# Nanobody substitutions against a Tenacibaculum pentapeptide repeat-containing protein

Target, a pentapeptide repeat-containing protein from Tenacibaculum: MNDYYDNETFKKVAFTNDQISRSDFDFCIFENCDFSDMHIVNSEFLECEFIDCNLSNTRLKESSFKEVHFYSSKLLGIKFYEIDPFLLKINFTDCQVDYSSFYQLKMQNFQFVNCSVKEVDFTEANLQFSYFDDCDLLGSIFEASDLRNVNFKTARNFSIDLESNRVEKAIFSKDNVANLLEKYKIKIVS

Starting nanobody, numbered sequentially: QVQLQESGGGLVQAGGSLRLSCAASGRTPWLINMGWYRQAPGKERELVATIYPNGITEYADSVRGRFTIARDNAKNTVYLQMNSLNPEDTAVYYCNALVFSARRDEDIDYWGQGTQVTVSS

A model of the two together, with the target as the first chain:
């Protein structure tokens, strides 16, 4: 039986693996907490917020994230494909998610706002209706991904092969649509 | 819980314009979309326009090109700009928010009270 926390704020708390694992957090806020290099095992986060937190290289195996928001947080090198996919819904604002993997993740409607999303693996991810608002996608991989209705209007530095991804109704701006042609090495002028 | 407050309805001559507003308040839920529906006397409520959090919009064929839906995330407000109005646009216009609730494992519709739009010849 997991420990249960409801409507609590954890500010600058130095959790141990045992204190954060096998715990159910409902409507909780984590502020300025450092989870880096930790293992959070079999925990549930329901309608939780993480603000100014460091989760870099955190192992999240078998933990679930249901309507979770990350603000101003570092999530470098996270293997998101290891989390419990049931009711998975996450948004990121002002975050760094570099070097993470969303391999094969069902991540429809995810919002990335003003995020660093560099060297991220989206191979075979379902990203339908997601938004990369003012995000830097340098080096990120989209292979066999479902990008239908994804908004890339303000995204930067992406490289997406239209033939290996589903892209129907995806949104690009006139300024960044040329990124889709980079592999052909053509010269584009105004 | 989400509460929706509409404004901006009224009487307008054919060919005129109106702008409806819908302000949302309450806890920030997982929003799927927001939109406008309308119901004319003796008819079923019908979708007019939808906007998704990522900015994608959808319109009923009868209003495409004349109506524009937009969202101001900072004010948590959705607008419907209605141009080139004709008498067939006369209806009560309802703001809608479709929200997912993980606690209930279901999609929940929230509705405003409605605002009357009347287009005279």
């Amino acid at each position: 039986m997991n420990d249960y926390y409801d409507n609590e704020t954890f500010k600058k708390v130095a959790f141990t693996n045992d204190q954060i694992s096998r715990s159910d957090f409902d409507f909780c806020i984590f502020e300025n907490c450092d989870f880096s290099d930790m293992h959070i095992v079999n925990s549930e986060f329901l309608e939780c917020e993480f603000i100014d937190c460091n989760l870099s290289n955190t192992r999240l195996k078998e933990s679930s994230f249901k309507e979770v928001h990350f603000y101003s947080s570092k999530l470098l090198g996270i293997k998101f494909y290891e989390i419990d996919p049931f009711l998975l819904k996450i948004n990121f604002t002002d975050c760094q998610v570099d070097y993470s993997s969303f391999y094969q993740l069902k991540m429809q409607n995810f919002q990335f706002v003003n995020c660093s999303v560099k060297e991220v693996d989206f191979t075979e991810a379902n990203l339908q209706f997601s938004y990369f608002d003012d995000c830097d996608l340098l080096g990120s991989i989209f292979e066999a991904s479902d990008l239908r209705n994804v908004n890339f209007k303000t995204a930067r530095n992406f490289s997406i092969d239209l033939e290996s991804n589903r892209v129907e109704k995806a949104i690009f701006s006139k300024d960044n649509v040329a990124n889709l042609l980079e592999k052909y090495k053509i010269k584009i002028v105004s | 819980q989400v509460q929706l407050q509409e404004s901006g309805g009224g009487l307008v001559q054919a060919g005129g314009s109106l702008r409806l507003s819908c302000a949302a308040s309450g806890r920030t839920p997982w929003l799927i979309n927001m939109g406008w529906y309308r119901q004319a006397p003796g008819k079923e409520r019908e979708l007019v326009a939808t906007i998704y959090p990522n900015g994608i919009t959808e319109y009923a064929d009868s209003v495409r090109g004349r109506f524009t839906i937009a969202r101001d995330n900072a004010k948590n407000t959705v607008y419907l700009q209605m141009n080139s109005l004709n008498p067939e646009d006369t209806a009560v216009y309802y703001c809608n928010a479709l929200v997912f609730s993980a606690r209930r494992d279901e999609d929940i519709d929230y509705w405003g009270q409605g605002t009357q739009v009347t287009v005279s010849s």

The structures and binding effects here are model predictions, so experiments might show something different.

## Trial 1: Trp30Phe

Trp30Phe came out ahead of the starting design in the prediction. In CDR1, tryptophan had rested against the target's Glu67, Lys89, Ile90 and Asn91. Phenylalanine kept those contacts and added Val68, suggesting that the smaller ring fitted this patch better. It was carried forward.

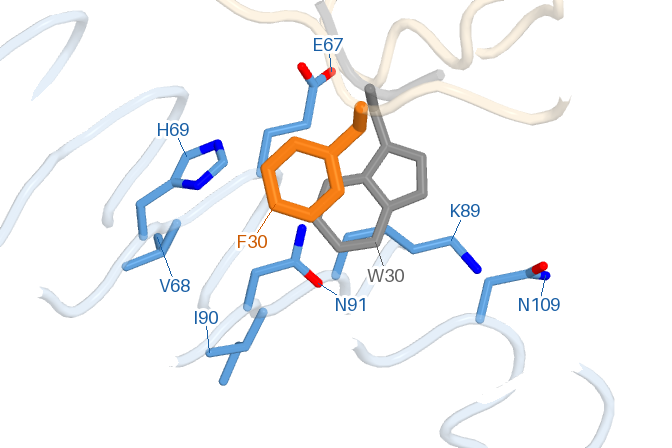
Trp30Phe near target Glu67, Val68 and Lys89 to Asn91, with the old side chain gray, the new one orange and target residues blue. The close-ups each come from a single predicted structure, whose polar contacts are dashed; the description keeps to bonds found in a majority of the models.

## Trial 2: Glu106Gly

Predicted binding was stronger with Glu106Gly, which was also kept. This CDR3 glutamate had no stable target contact, and glycine only grazed the target's Leu87. The contacts explained little, though a more flexible loop or less negative charge near an acidic target may have helped.

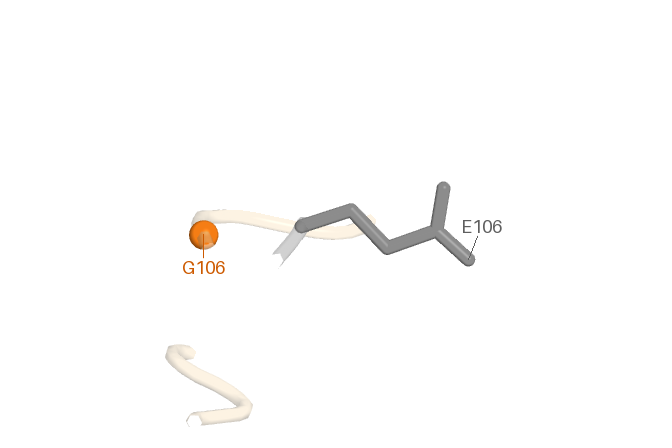
Glu106Gly, with no target residue close enough to be drawn.

## Trial 3: Pro53Ala/Thr57Ile/Gly106Glu

Pro53Ala/Thr57Ile/Gly106Glu fell behind the best design so far in the prediction and was dropped. In CDR2, position 53 still just brushed the target's Gln111 and Tyr131, while neither Ile57 nor the restored Glu106 engaged the target.

The nanobody shifted, however. Its Phe30 lost target Glu67, Lys89 and Ile90, while its Pro29 met target His69 and Tyr71 and its Leu31 backbone hydrogen-bonded to Gln111. That exchange may have been costly, but no single substitution could be blamed.

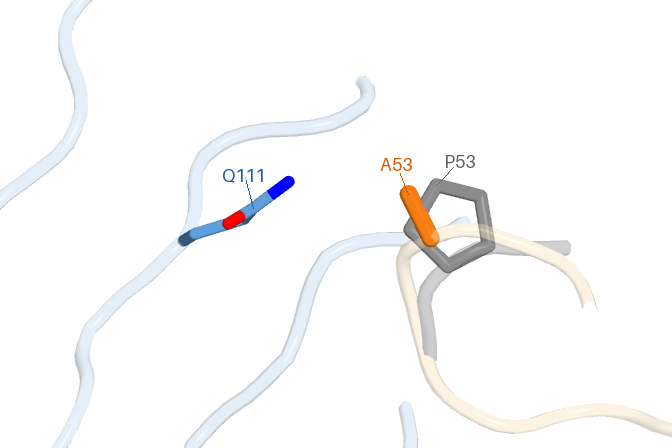
Pro53Ala beside target Gln111.

## Trial 4: Pro53Ala

On its own, Pro53Ala left predicted binding about the same and was not kept. Alanine, like proline, only skimmed the target's Gln111 and Tyr131. The binder's Leu31 gained a backbone hydrogen bond to Gln111, while its Phe30 lost target Ile90. The previous setback therefore probably involved the other substitutions.

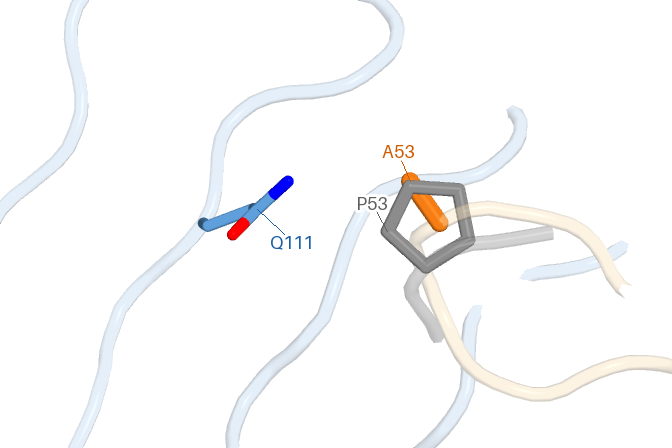
Pro53Ala alone, next to target Gln111.

## Trial 5: Phe100Tyr

Phe100Tyr made predicted binding much weaker and was discarded. The CDR3 phenylalanine had lain against the target's Glu67, Leu87 and Lys89, and tyrosine lost Leu87. The binder's Ala102 also lost target Lys66, although its Arg27 gained a hydrogen bond to the target's Glu47 backbone. Accommodating the added hydroxyl may have displaced the ring.

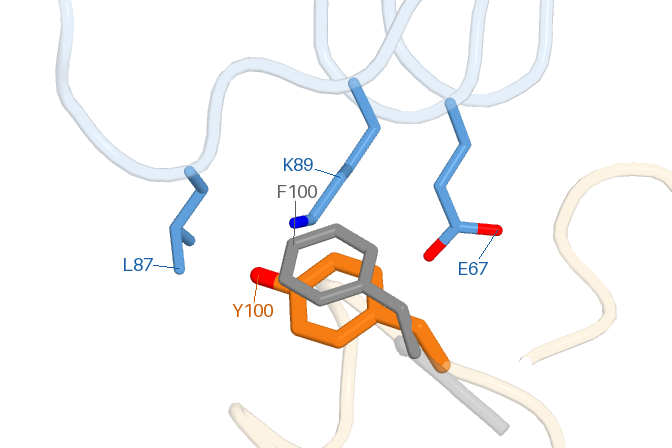
Phe100Tyr among target Glu67, Leu87 and Lys89.

## Trial 6: Asp105Gly

Asp105Gly came out ahead in the prediction and joined the best design so far. The CDR3 aspartate had lightly touched the target's Phe86 and Leu87, whereas glycine brushed only Leu87. Elsewhere, binder Ile32 gained contact with target Asn109. Removing a carboxylate from beside hydrophobic residues plausibly helped, as might the extra backbone freedom.

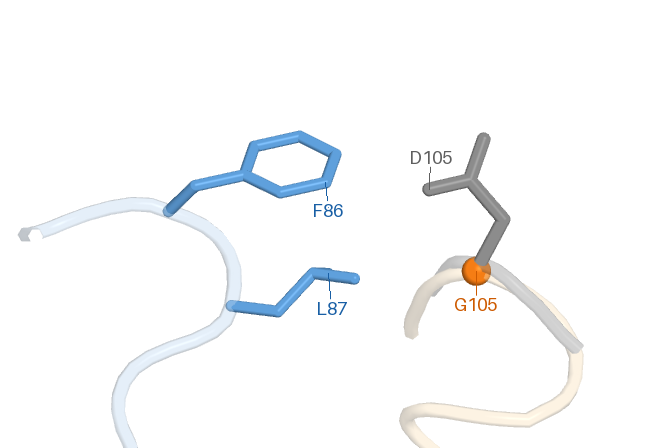
Asp105Gly near target Phe86 and Leu87.

## Trial 7: Phe100Met

With Phe100Met, the design finished far behind in the prediction, so phenylalanine stayed. Methionine held the target's Leu87 and Lys89 but lost Glu67. Binder Ala102 also lost its packing against Glu67, and binder Ile32 left target Asn109. A flexible hydrophobic chain apparently could not replace the broad, flat ring.

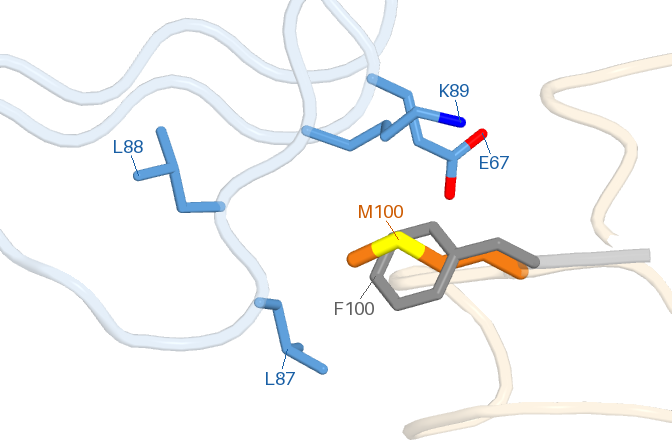
Phe100Met with target Glu67, Leu87, Leu88 and Lys89.

## Trial 8: Tyr52Ile/Pro53Val/Arg103Lys

Predicted binding was weaker for Tyr52Ile/Pro53Val/Arg103Lys, and none of the three was retained. In CDR2, Ile52 preserved tyrosine's contact with target Phe129, and Val53 sat more firmly against target Gln111 than proline had. In CDR3, Lys103 kept arginine's salt bridges to target Asp26 and Glu47 and its contact with Leu46, but no longer packed against Glu47.

The binder's Arg27 gained contacts with target Phe27 and Ile29, while its Ile32 lost target Asn109 and its Asn54 lost a hydrogen bond to the target's Ser130 backbone. These losses may have outweighed the gains, but their source was not isolated.

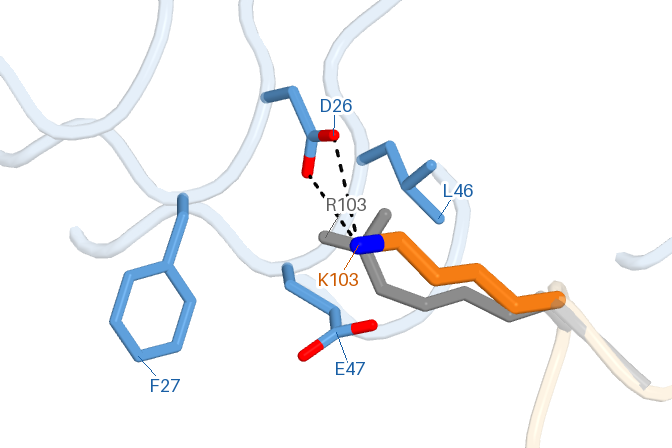
Arg103Lys facing target Asp26, Phe27, Leu46 and Glu47.

## Trial 9: Asn54His

Asn54His came out behind in the prediction and was set aside. The CDR2 asparagine had hydrogen-bonded to the backbone of target Phe129, Ser130 and Asn149. Histidine lost those bonds, though it kept contact with target Tyr131 and Asn151 and the backbone hydrogen bond to Asn151. Binder Ile32 also lost target Asn109. The compact amide probably suited these backbone groups better than a ring did.

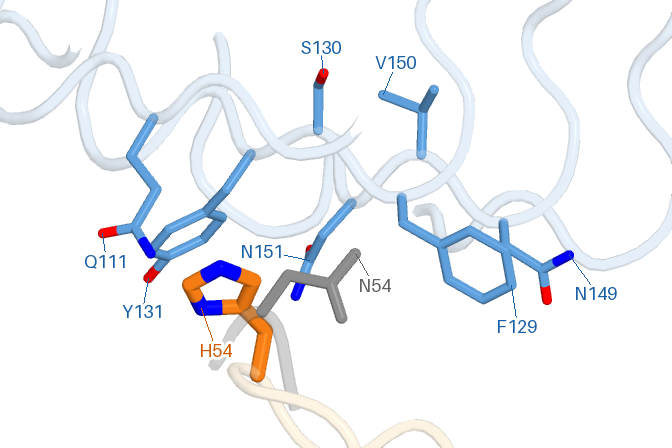
Asn54His near target Phe129 to Tyr131 and Asn149 to Asn151.

## Trial 10: Phe30Tyr/Tyr52Val/Ser101Tyr

Phe30Tyr/Tyr52Val/Ser101Tyr gave far weaker predicted binding and was rejected. The nanobody could not be placed reliably, so its new contacts were unknown. The substitutions added a hydroxyl to the ring beside target Val68 and Ile90, shrank the residue against target Phe129, and enlarged a CDR3 serine that had grazed target Glu67. Any of these could have disturbed the fit.

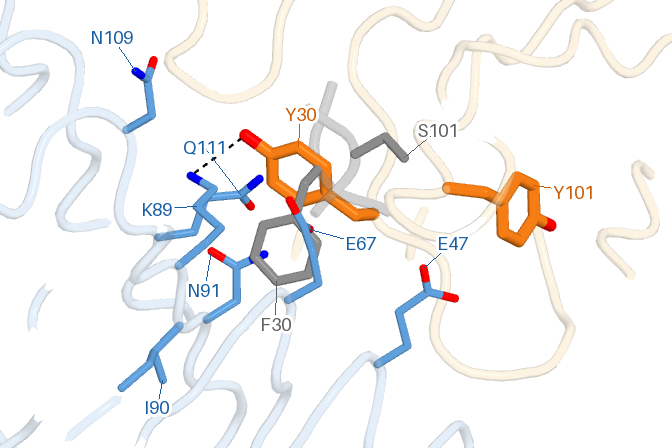
Phe30Tyr and Ser101Tyr, drawn with target residues including Glu47, Glu67, Lys89 and Ile90.

## Trial 11: Pro29Lys

Pro29Lys came out about level in the prediction and was not adopted. The CDR1 proline had only brushed the target's Glu67 and Asn91, while lysine formed a salt bridge with its Glu49. Surface salt bridges often yield little, because both charges give up favorable contact with water.

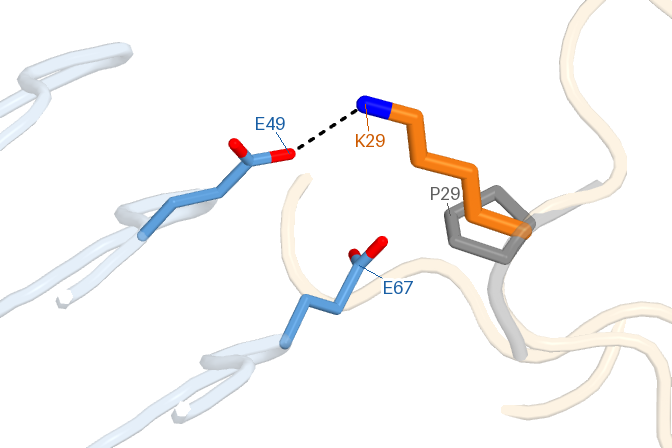
Pro29Lys with target Glu49 and Glu67.

## Trial 12: Pro29Lys/Pro53Ile/Ile108Val

Predicted binding was stronger with Pro29Lys/Pro53Ile/Ile108Val, which became the best design so far. Lys29 again paired with target Glu49, and Ile53 settled against target Gln111, which proline had only skimmed. Position 108 in CDR3 made no lasting target contact before or after. Since Lys29 alone had changed little, the gain probably needed at least one of the other substitutions.

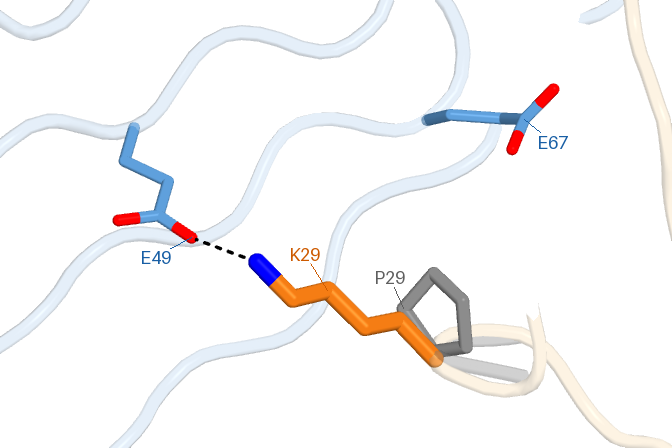
Pro29Lys from the combined variant, near target Glu49 and Glu67.

## Trial 13: Lys29Ser/Ile53Ala/Asp109Asn

Lys29Ser/Ile53Ala/Asp109Asn made little difference to predicted binding and was not carried forward. Ser29 gave up the salt bridge to target Glu49 and just reached Asn91, while Ala53 retained only slight contact with target Gln111. Position 109 in CDR3 remained without a steady partner. The binder's Arg27 gained packing against target Glu47 and a salt bridge to Glu67, which may have compensated. Neither Lys29 nor Ile53 appeared indispensable.

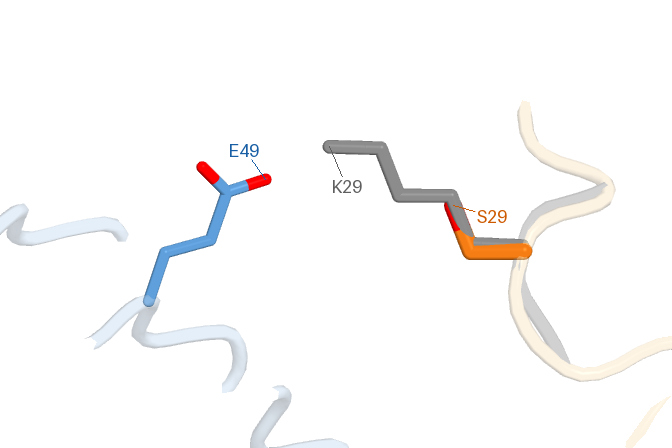
Lys29Ser beside target Glu49.

## Trial 14: Phe100Leu

Phe100Leu landed far behind the best design so far in the prediction and was dropped. Leucine touched the target's Glu67 and Lys89 but lost Leu87, which binder Ala102 also lost. Tyrosine, methionine and leucine had each given up part of phenylalanine's footprint, suggesting that this site needed its particular shape as well as hydrophobicity.

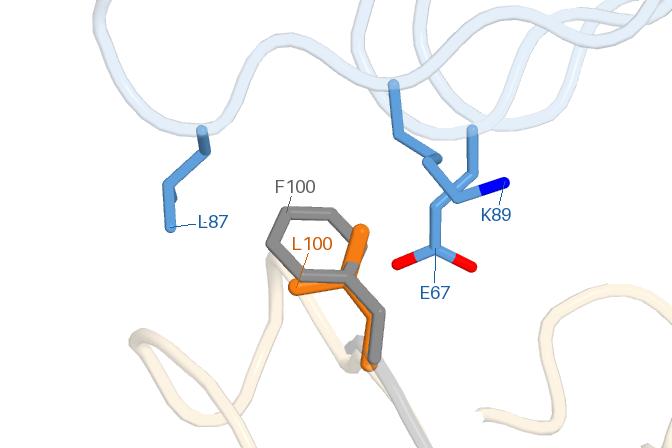
Phe100Leu among target Glu67, Leu87 and Lys89.

## Trial 15: Ile53Arg

Predicted binding was essentially unchanged by Ile53Arg, so isoleucine remained. Arginine lay against the target's Gln111 as isoleucine had. Tolerance of such a long, charged side chain suggested a position with room to spare and little chemical preference.

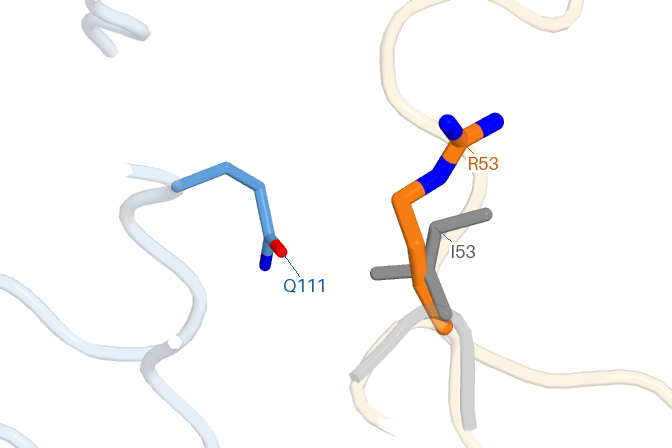
Ile53Arg against target Gln111.

## Trial 16: Phe30His/Ala102Phe/Arg103Trp

For Phe30His/Ala102Phe/Arg103Trp, predicted binding was much weaker, and the set was discarded. No dependable binding arrangement emerged. The substitutions made the ring at position 30 more polar, enlarged an alanine nestled against target Lys66, Glu67 and Leu87, and removed the charge that had paired with target Asp26 and Glu47. Each was a plausible cause, but their effects could not be separated.

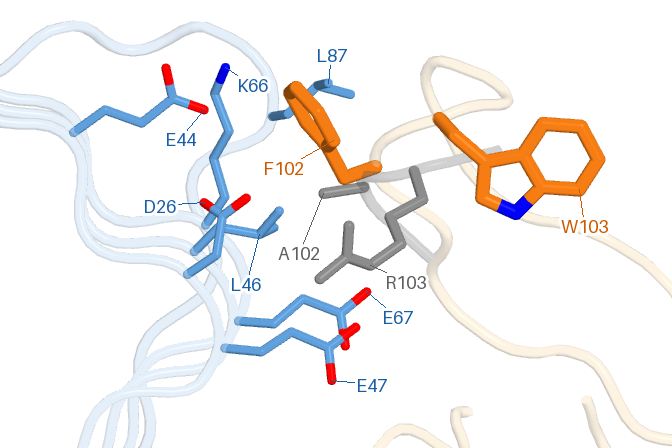
Ala102Phe and Arg103Trp, drawn with target residues including Asp26, Glu47, Lys66, Glu67 and Leu87.

## Trial 17: Ile56Arg

Ile56Arg came out behind in the prediction and was not kept. The CDR2 isoleucine had rested against the target's Phe129, Asn149 and Ile171. Arginine retained Phe129 and Asn149 and added a hydrogen bond to the latter, but it traded Ile171 for the positively charged Lys169. Charge repulsion and lost hydrophobic contact probably outweighed the new bond.

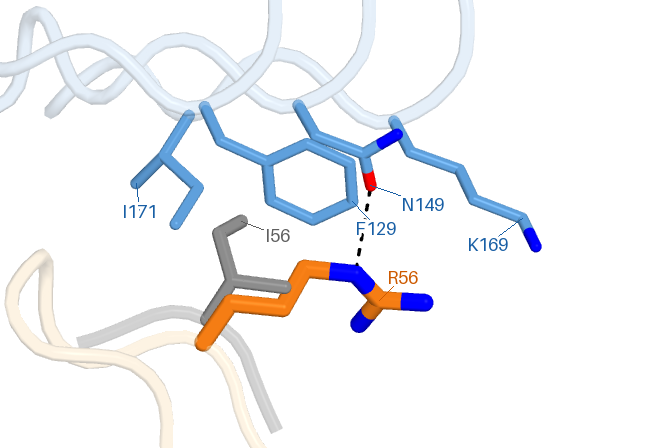
Ile56Arg among target Phe129, Asn149, Lys169 and Ile171.

## The final design

The best design overall came from trial 12 and carried Pro29Lys/Trp30Phe/Pro53Ile/Asp105Gly/Glu106Gly/Ile108Val. Its predicted binding was far stronger than that of the start, and its interface was modelled with confidence.

Final nanobody: QVQLQESGGGLVQAGGSLRLSCAASGRTKFLINMGWYRQAPGKERELVATIYINGITEYADSVRGRFTIARDNAKNTVYLQMNSLNPEDTAVYYCNALVFSARRGGDVDYWGQGTQVTVSS

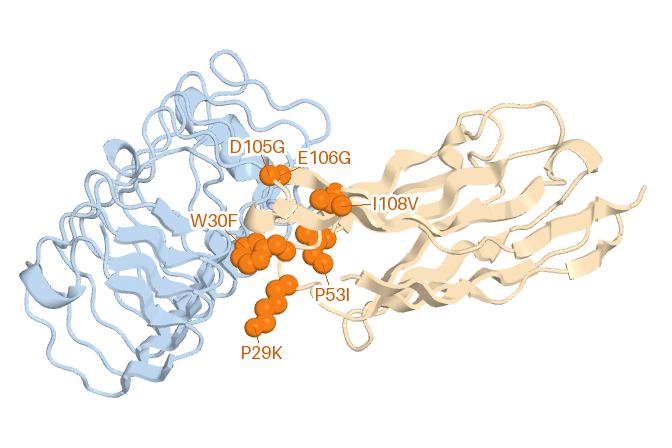
The final complex, with the target pale blue, the binder pale orange and side chains that differ from the start as orange spheres.

## What the predictions favor against this target

The predictions favored phenylalanine at binder positions 30 and 100, together covering the target's Glu67, Val68, Leu87 and Lys89 to Asn91. Phe100 was especially demanding, since tyrosine, methionine and leucine all greatly weakened predicted binding. In CDR2, they favored Asn54 for hydrogen bonds to the target backbone and hydrophobic Ile56 against target Phe129 and Ile171.

The binder's Arg27 and Arg103 supplied positive charge to target Glu47, with Arg103 also reaching Asp26. Small Ala102 fitted against target Lys66, Glu67 and Leu87, and aromatic Tyr52 met target Phe129. None of these binder residues was changed alone, so their requirements remained less certain. Binder positions 29 and 53 tolerated varied side chains.

Beyond replacing Phe100, the predictions argued against acidic residues at binder positions 105 and 106, where glycine did better, against histidine at 54, and against a positive charge at 56, beside the target's Lys169.